The surface this nanobody covers is a patch of helices and adjoining loops on a putative transcriptional regulator from Actinomycetes. It offers several hydrophobic side chains, flanked by a glutamate and an arginine.

Target sequence: MRNEVRRLRTEQGWTQVQFAEALGVSRQTVNALETGKYDPSLPLAFRISHLFSIPLETIFFPGEHDSPPTGGKR

Starting nanobody: EVQLVESGGGLVQPGGSLTLSCAASGFTFSSSFMAWYRQAPGKKRELVAGISKSGVPLYMDSVKGRFTISRDNAKNSVYLQMNSLRAEDTAVYYCAAGERSPSATAYWGQGTLVTVSS

Here is the predicted structure of the unmutated complex.
């Protein structure tokens, strides 16, 4: 899933280890997320949104090439 | 019932120091991400610093080197040491708790005012 996570983290000068600790996940999970090879769980996506105080849809961009969003419109 | 009670705000001169405290209750503090946010007049609320359950800190670039976040799990408290204060640090400071649940509802304190002025 295309996303802005790496940009947002690096703008603050945070290491992947520091960011992983804040999110309660492994550094490997952060790296996989940032490379677009990992779709975050809905709770993880919301923790990232809340950490940066910005809307979820400004961070993650599910496209026509991605799986349908898990939460859907309902 | 979740309670976050901030204290330690006040009026301070530029270059001065201030320590904020947040006493927490009603949730499992030792497993929560804790943070300080601030809101200056006319601006959006912004992250200042966060600290993981294991004590790994995060700082926004604007406060790095001047502010220090810490936590004391035995006292269910989080602290923000603010040094080298500037006028642009003037804001209401909020303690926040990040839950790991799917509800993703952040808990917020009432805020404590910090004014940096001559």
């Amino acid at each position: 899933m295309r996303n802005e996570v790496r940009r947002l983290r690096t703008e603050q000068g945070w290491t992947q280890v520091q960011f992983a600790e804040a999110l309660g996940v492994s550094r490997q999970t952060v790296n996989a997320l940032e490379t677009g090879k990992y779709d975050p769980s809905l709770p993880l996506a919301f923790r990232i949104s809340h950490l940066f105080s910005i809307p979820l849809e400004t961070i993650f961009f599910p496209g026509e090439h991605d799986s349908p969003p898990t939460g859907g419109k309902r | 019932e979740v309670q976050l009670v901030e204290s330690g705000g006040g009026l301070v001169q530029p270059g001065g120091s201030l320590t904020l405290s947040c006493a927490a209750s009603g949730f499992t503090f030792s497993s929560s991400f804790m943070a300080w946010y601030r809101q200056a007049p006319g601006k959006k609320r912004e992250l200042v610093a966060g600290i993981s359950k294991s004590g790994v800190p995060l700082y926004m670039d604007s406060v790095k080197g001047r502010f220090t976040i810490s936590r004391d799990n035995a006292k269910n408290s989080v602290y923000l040491q603010m040094n080298s204060l500037r006028a642009e640090d003037t804001a209401v400071y909020y303690c926040a708790a990040g839950e790991r649940s799917p509800s993703a509802t952040a808990y917020w304190g009432q805020g404590t005012l910090v004014t940096v002025s001559s």

Numbering runs sequentially along each chain, without an antibody scheme. At the start, the binder's Phe33 in CDR1 rests on target Ala22 and Leu51, CDR2 covers target Trp14, Gln18 and Glu21, and CDR3 reaches target Pro43 and Arg47. Framework residues add further contacts. Every structure and binding effect here comes from computation, not experiment.

### Candidate 1: position 33

Phe33Tyr in the binder is predicted to weaken binding relative to the starting design. The phenylalanine lies against target Ala22 and Leu51, a nonpolar spot that may not accommodate an added hydroxyl. The variant cannot be placed reliably, so that explanation is tentative.

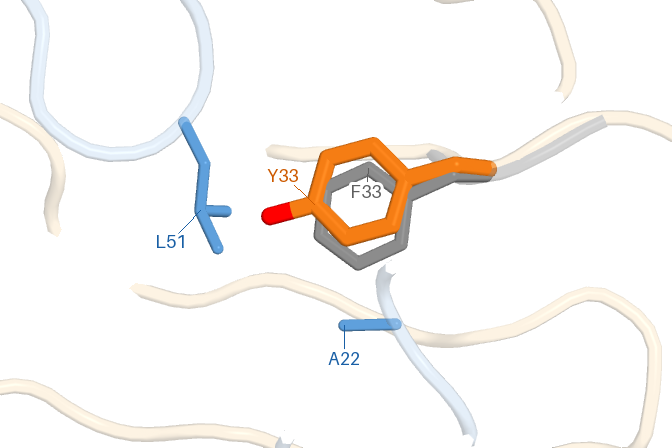
Phe33Tyr overlaid on the earlier design's pose, with the old side chain gray, the new one orange, and target Ala22 and Leu51 blue. Only one of the repeated predictions is pictured each time, with dashes for its possible hydrogen bonds; the description keeps to bonds found in a majority of the models.

### Candidate 2: positions 54, 98 and 100

When Ser54Arg, Gly98Ile and Arg100Gln are introduced into the starting design, predicted binding improves greatly. Arg54 replaces a hydrogen bond to target Glu21 with a salt bridge. Ile98 packs against target Arg47, His50 and Leu51, where glycine made no consistent contact. Gln100 only brushes the target and gives up a backbone hydrogen bond, but it removes a positive charge beside target Arg47.

Elsewhere, binder Arg45 and Ala104 gain contacts, while Met60 and Asp61 lose theirs. Better charge matching and more buried surface probably both help, though no mutation can be credited alone. All three carry forward in the best design so far.

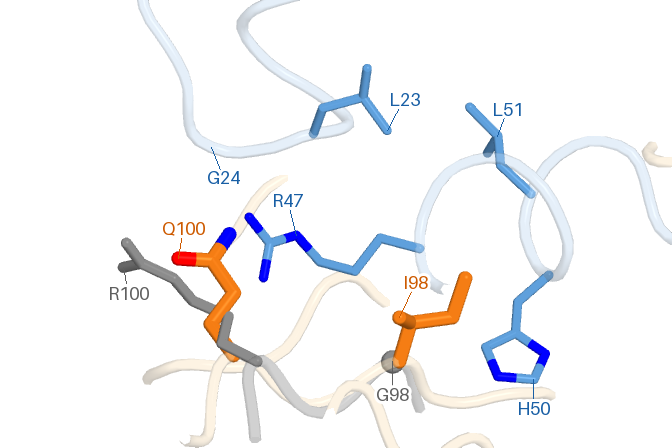
Arg100Gln and Gly98Ile beside target Leu23, Gly24, Arg47, His50 and Leu51.

### Candidate 3: positions 54, 59 and 100

After Arg54Phe, Tyr59Trp and Gln100Leu, the binder is expected to lose much affinity relative to the best design so far. Leu100 gains packing on target Leu23 and Gly24, and Trp59 keeps the backbone hydrogen bond to target Trp14. Phe54, however, cannot form the salt bridge to target Glu21, which is likely the main cost.

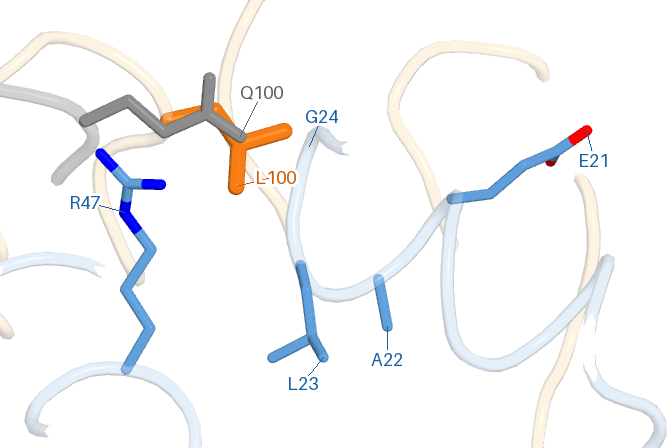
Gln100Leu with target Glu21, Ala22, Leu23, Gly24 and Arg47.

### Candidate 4: positions 33, 54 and 100

Modelled binding after Phe33Arg, Arg54Lys and Gln100Tyr deteriorates sharply. No dependable pose emerges, so the new contacts are unknown. Lys54 keeps its position's charge, whereas Arg33 brings a charge to the site facing target Ala22 and Leu51. That makes Arg33 a reasonable suspect, since burying an unpaired charge is costly.

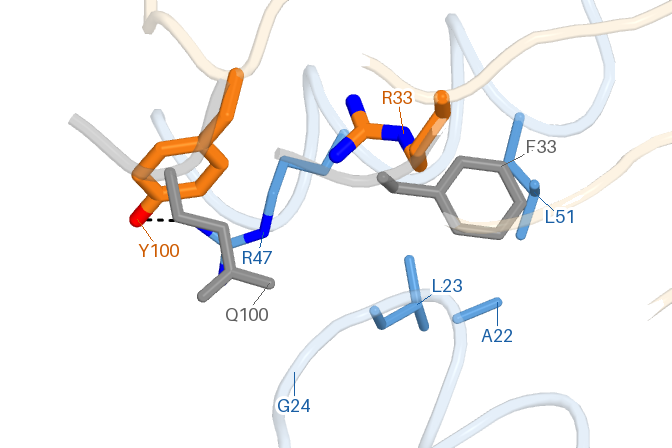
Gln100Tyr and Phe33Arg near target Ala22, Leu23, Gly24, Arg47 and Leu51.

### Candidate 5: positions 54, 99 and 104

Versus the best design so far, the variant with Arg54Tyr, Glu99Trp and Ala104Asn is predicted to be much the weaker binder. Trp99 adds packing on target Arg47 and His50, but Tyr54 loses the salt bridge. Binder Ala104 sits against target Pro43, Phe46 and Arg47, with a backbone hydrogen bond to His50, and asparagine retains only the Pro43 contact. These losses apparently outweigh anything the tryptophan adds.

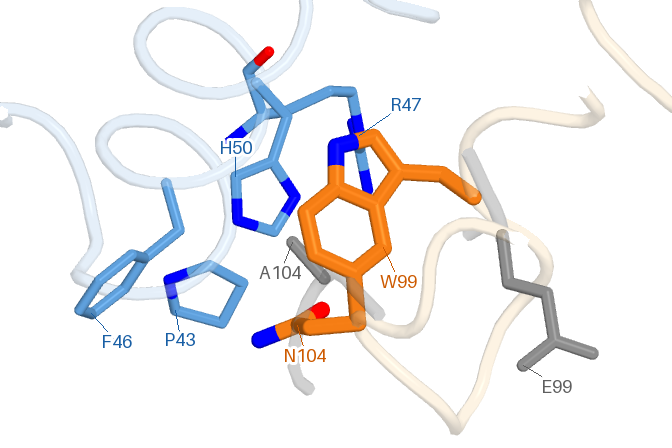
Ala104Asn and Glu99Trp with target Pro43, Phe46, Arg47 and His50.

### Candidate 6: position 104

Ala104Gly in the binder weakens computed binding. Glycine preserves the backbone hydrogen bond to target His50 but loses the packing on target Pro43, Phe46 and Arg47. Binder Ile98 also slips off target Leu51. Even a single methyl group seems to do useful work here.

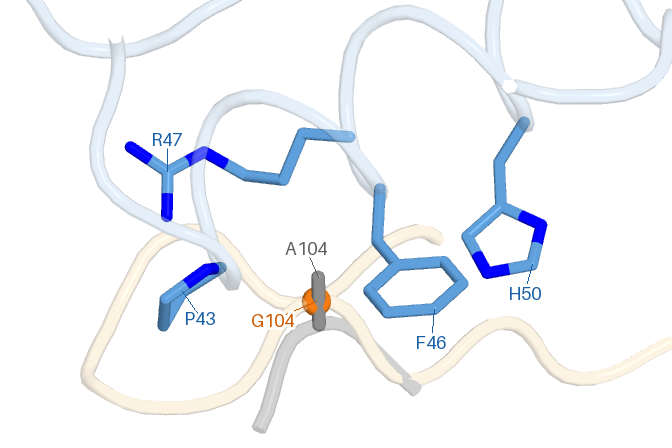
Ala104Gly beside target Pro43, Phe46, Arg47 and His50.

### Candidate 7: position 54

When Arg54Tyr alone enters the best design so far, predicted binding declines steeply. Tyrosine merely grazes target Glu21, and binder Ile98 and Ala104 also lose some packing. This isolates one mutation from candidate 5 and shows that it suffices for a large predicted loss, most likely because a neutral ring cannot replace the charge pair.

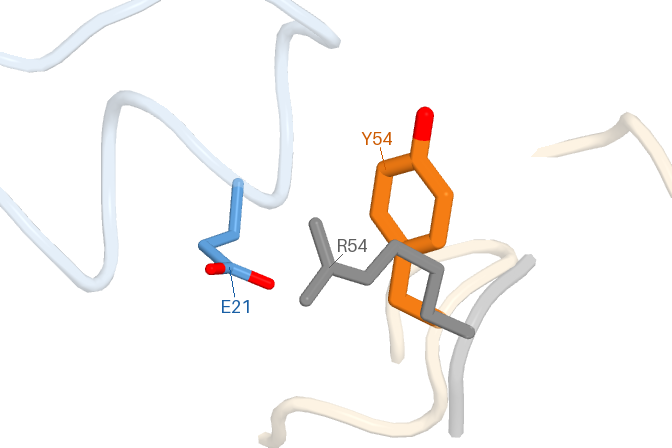
Arg54Tyr next to target Glu21.

### Candidate 8: positions 56, 58 and 104

After Val56Ser, Leu58Trp and Ala104Asn, a large loss of affinity is expected. Ser56 gives up valine's packing on target Glu21. Trp58 extends to target Gln12, but neighbouring binder Tyr59 loses its backbone hydrogen bond to target Trp14. Asn104 hydrogen bonds to target Arg47 while losing Phe46 and His50. Any of these trades could contribute.

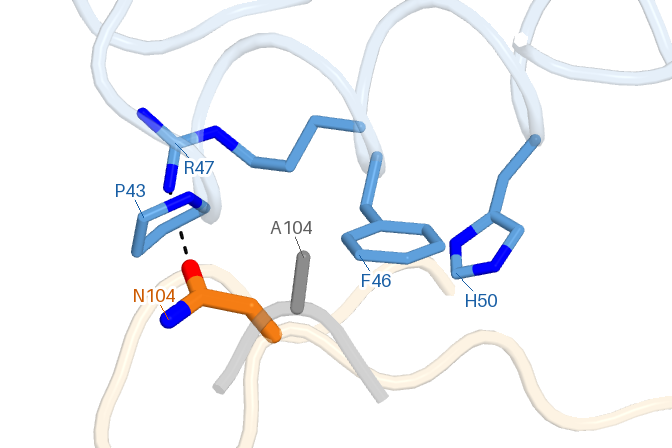
Ala104Asn among target Pro43, Phe46, Arg47 and His50.

### Candidate 9: positions 52, 102 and 104

Computed binding after Ser52Arg, Pro102Leu and Ala104Tyr deteriorates greatly. Ser52 both hydrogen bonds to and packs against target Glu21, whereas arginine bonds to the backbone of target Glu21 and Ala22 without forming a salt bridge. Leu102 finds no lasting contact. Tyr104 reaches target Leu42 but loses Arg47 and the His50 hydrogen bond. The larger side chains may disturb a fit that suits small ones.

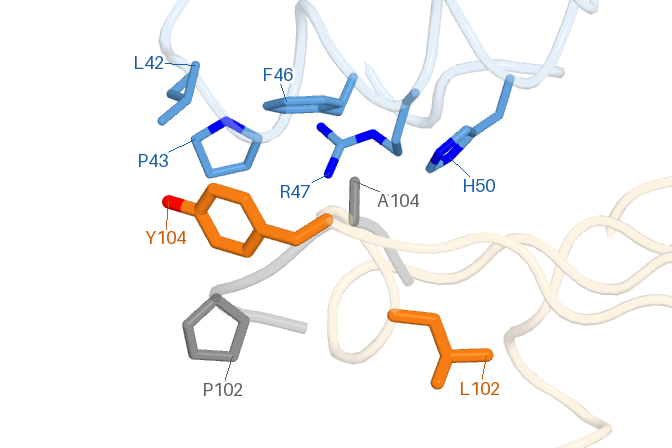
Ala104Tyr and Pro102Leu with target Leu42, Pro43, Phe46, Arg47 and His50.

### Candidate 10: position 99

Versus the best design so far, the Glu99Ala variant is predicted to bind about equally well. Both side chains only skim target Arg47, suggesting that the glutamate contributes little. Binder Ala104 loses its packing on that arginine without evident cost. The mutation is not kept.

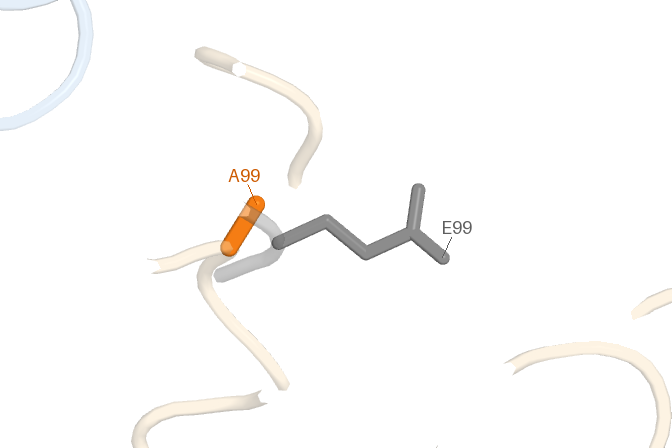
Glu99Ala, with no target residue near enough to be drawn.

### Candidate 11: position 58

Leu58Lys in the binder greatly weakens predicted binding. Lysine still lies against target Trp14 and Gln18 and even adds a hydrogen bond to the backbone of target Gln12. However, hydrogen bonds from binder Tyr59 to target Trp14 and from binder Arg45 to target Ser53 disappear. The Tyr59 bond also goes in the Trp58 variant, so leucine may be what lets this strand sit properly.

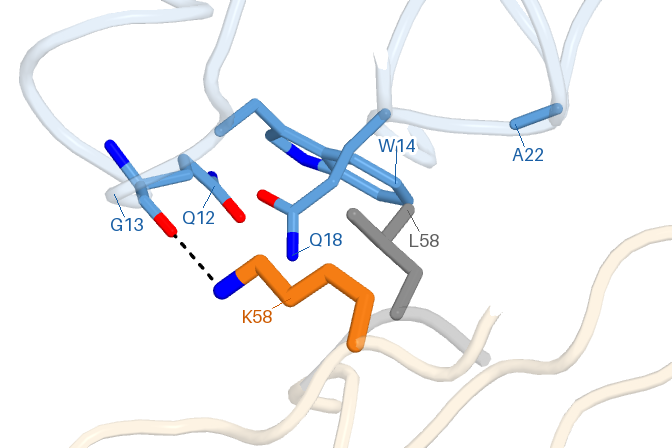
Leu58Lys near target Gln12, Gly13, Trp14, Gln18 and Ala22.

### Candidate 12: positions 59, 98 and 102

When Tyr59Ile, Ile98Val and Pro102Glu are introduced, modelled binding declines. Ile59 keeps the backbone bond to target Trp14, and position 102 stays peripheral. The shorter Val98 touches target Arg47 but no longer His50 or Leu51, and binder Ala104 loses its bond to target His50. That looser CDR3 fit plausibly outweighs new packing by binder Leu47, Val56 and Leu58.

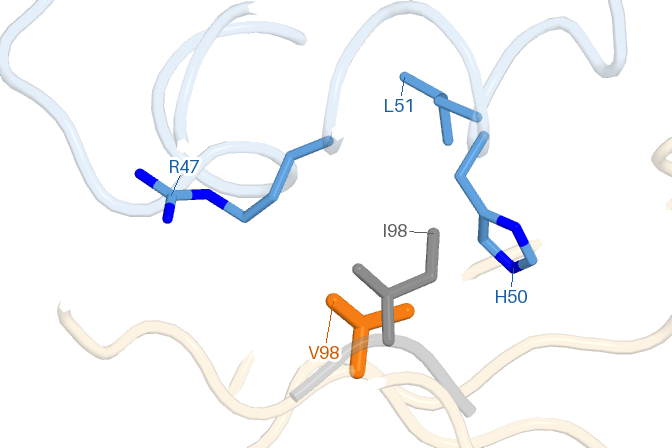
Ile98Val beside target Arg47, His50 and Leu51.

### Candidate 13: position 33

After Phe33Ile, the binder is expected to show a large drop in affinity. Its placement on the target becomes uncertain, leaving no new contacts to inspect. Since isoleucine is also hydrophobic, the surface at target Ala22 and Leu51 probably favors the shape and reach of the flat phenyl ring.

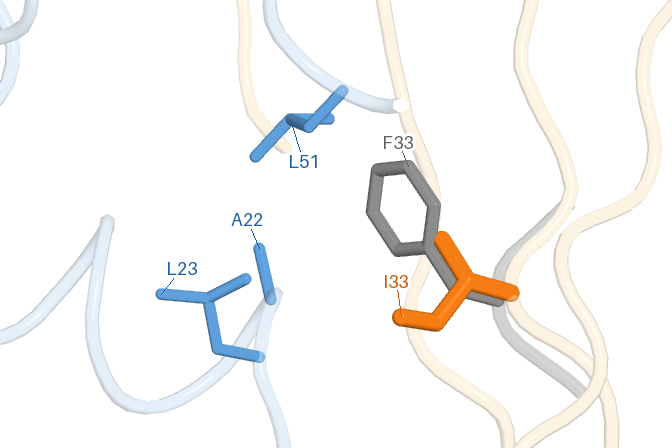
Phe33Ile with target Ala22, Leu23 and Leu51.

### Candidate 14: positions 31, 100 and 104

Predicted binding after Ser31Gly, Gln100Leu and Ala104Gly deteriorates. Binder position 31 has no stable contact either way. Leu100 packs against target Leu23 and makes a backbone hydrogen bond to target Arg47, while Gly104 keeps only glancing contacts. The result resembles Ala104Gly alone, so the missing methyl could account for it.

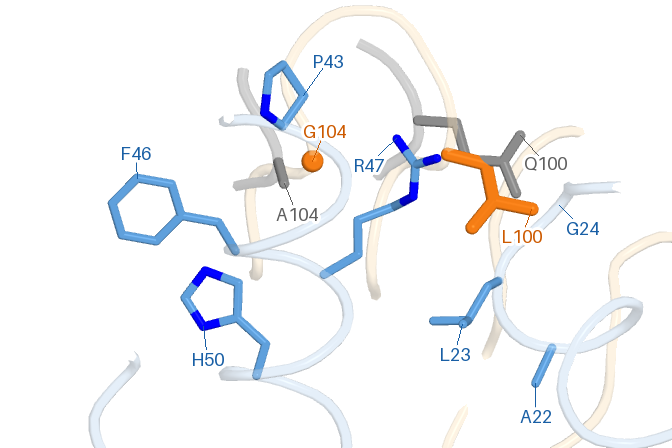
Ala104Gly and Gln100Leu with target residues including Leu23, Pro43, Phe46, Arg47 and His50.

### Candidate 15: positions 99, 102 and 104

Versus the best design so far, the variant with Glu99Asp, Pro102Asp and Ala104Gly is modelled as a roughly equal binder. Gly104 loses alanine's packing but holds the backbone bond to target His50, and both aspartates hardly touch the target. Extra negative charge in the vicinity of target Arg47 might offset the glycine, but the contacts do not explain the recovery. None of these mutations is kept.

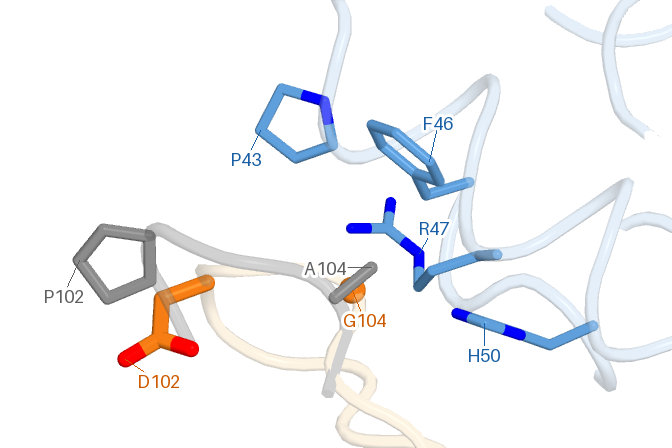
Ala104Gly and Pro102Asp near target Pro43, Phe46, Arg47 and His50.

### Candidate 16: positions 33, 56 and 100

Phe33Ile, Val56Gln and Gln100Thr together greatly weaken computed binding. The complex has no trustworthy arrangement from which to read contacts. Phe33Ile behaves this way by itself, so little can be concluded about the other two mutations.

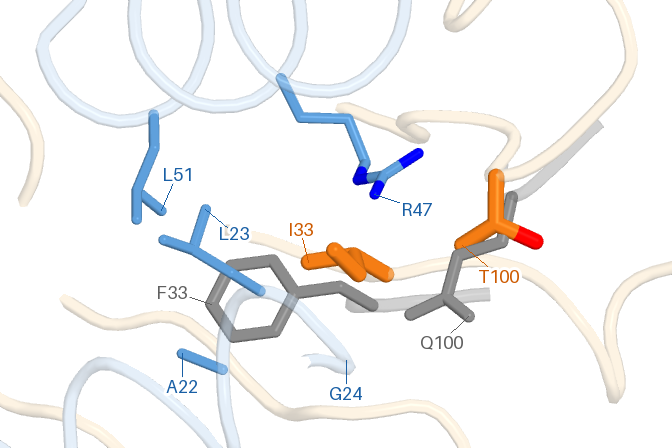
Phe33Ile and Gln100Thr with target Ala22, Leu23, Gly24, Arg47 and Leu51.

### Candidate 17: position 53

When Lys53Ile is introduced into the best design so far, predicted binding improves. Neither residue makes a persistent contact with the target, so direct contacts do not explain the gain. An indirect effect on the loop carrying binder Ser52 and Arg54 is possible. Lys53Ile carries forward.

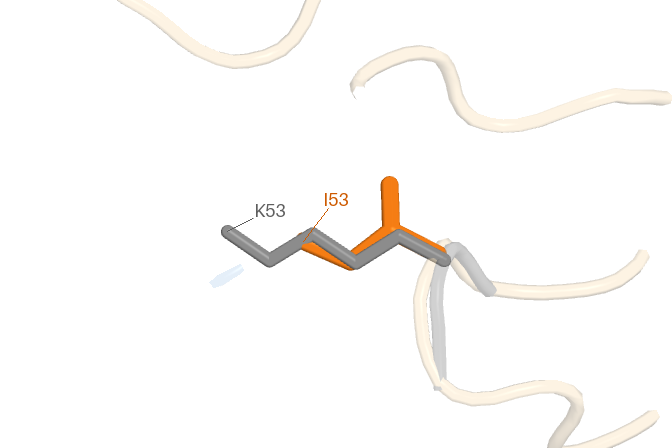
Lys53Ile, with no target residue close enough to appear.

### Candidate 18: positions 52, 104 and 106

After Ser52Lys, Ala104Ile and Ala106Leu, expected affinity falls far below that of the best design so far, which now includes Ile53. Each mutation enlarges a small contact residue: Ser52 meets target Glu21, Ala104 meets target Pro43 and Phe46, and Ala106 meets target His50. Crowding is plausible, though there is no reliable pose to confirm it.

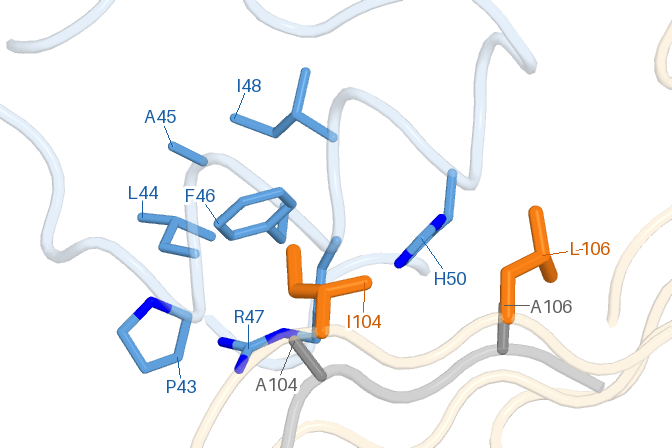
Ala104Ile and Ala106Leu overlaid on the earlier design's pose, with target residues including Pro43, Phe46, Arg47 and His50.

### Candidate 19: positions 33, 54 and 98

Modelled binding after Phe33Tyr, Arg54Gly and Ile98Phe deteriorates severely. The variant cannot be positioned with confidence. Tyr33 is already unfavorable alone, and Gly54 has no side chain to pair with target Glu21. Whether Phe98 could fit against target Arg47, His50 and Leu51 remains unresolved.

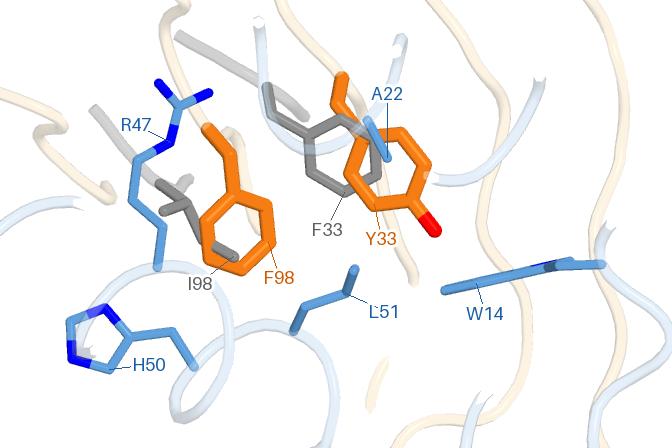
Ile98Phe and Phe33Tyr with target Trp14, Ala22, Arg47, His50 and Leu51.

### The final design and what the target wants

The best design overall is candidate 17, carrying Lys53Ile, Ser54Arg, Gly98Ile and Arg100Gln. It is predicted to bind far better than the start, with moderate confidence in the modelled interface.

Final sequence: EVQLVESGGGLVQPGGSLTLSCAASGFTFSSSFMAWYRQAPGKKRELVAGISIRGVPLYMDSVKGRFTISRDNAKNSVYLQMNSLRAEDTAVYYCAAIEQSPSATAYWGQGTLVTVSS

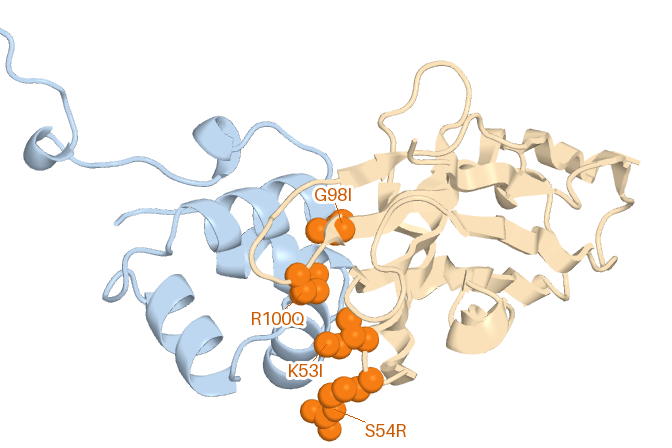
The whole final complex, with the target pale blue, the binder pale orange and side chains that differ from the start as orange spheres.

The predictions favor a hydrophobic center with phenylalanine at binder position 33, against target Ala22 and Leu51, and isoleucine at 98, against target Arg47, His50 and Leu51. Binder Leu58 and Leu47 cover target Trp14. Hydrogen bonds from binder Tyr37 and Arg45 and the backbone of Tyr59 surround this packing, although the framework residues are not tested by mutation.

Around target Glu21, the preferred arrangement is a salt bridge from binder Arg54, supported by compact Ser52 and Val56. Near target Arg47, the favored design has neutral glutamine at 100 and alanines at 104 and 106, though the evidence for 100 and 106 comes only from combined mutations. Isoleucine at 53 is favored without any steady contact.

The predictions argue against replacing binder Phe33, putting an aromatic residue at 54 or lysine at 58. Less conclusively, they also disfavor shortening Ile98 and enlarging the small residues at 52 and 104, while glycine at 104 is usually a loss.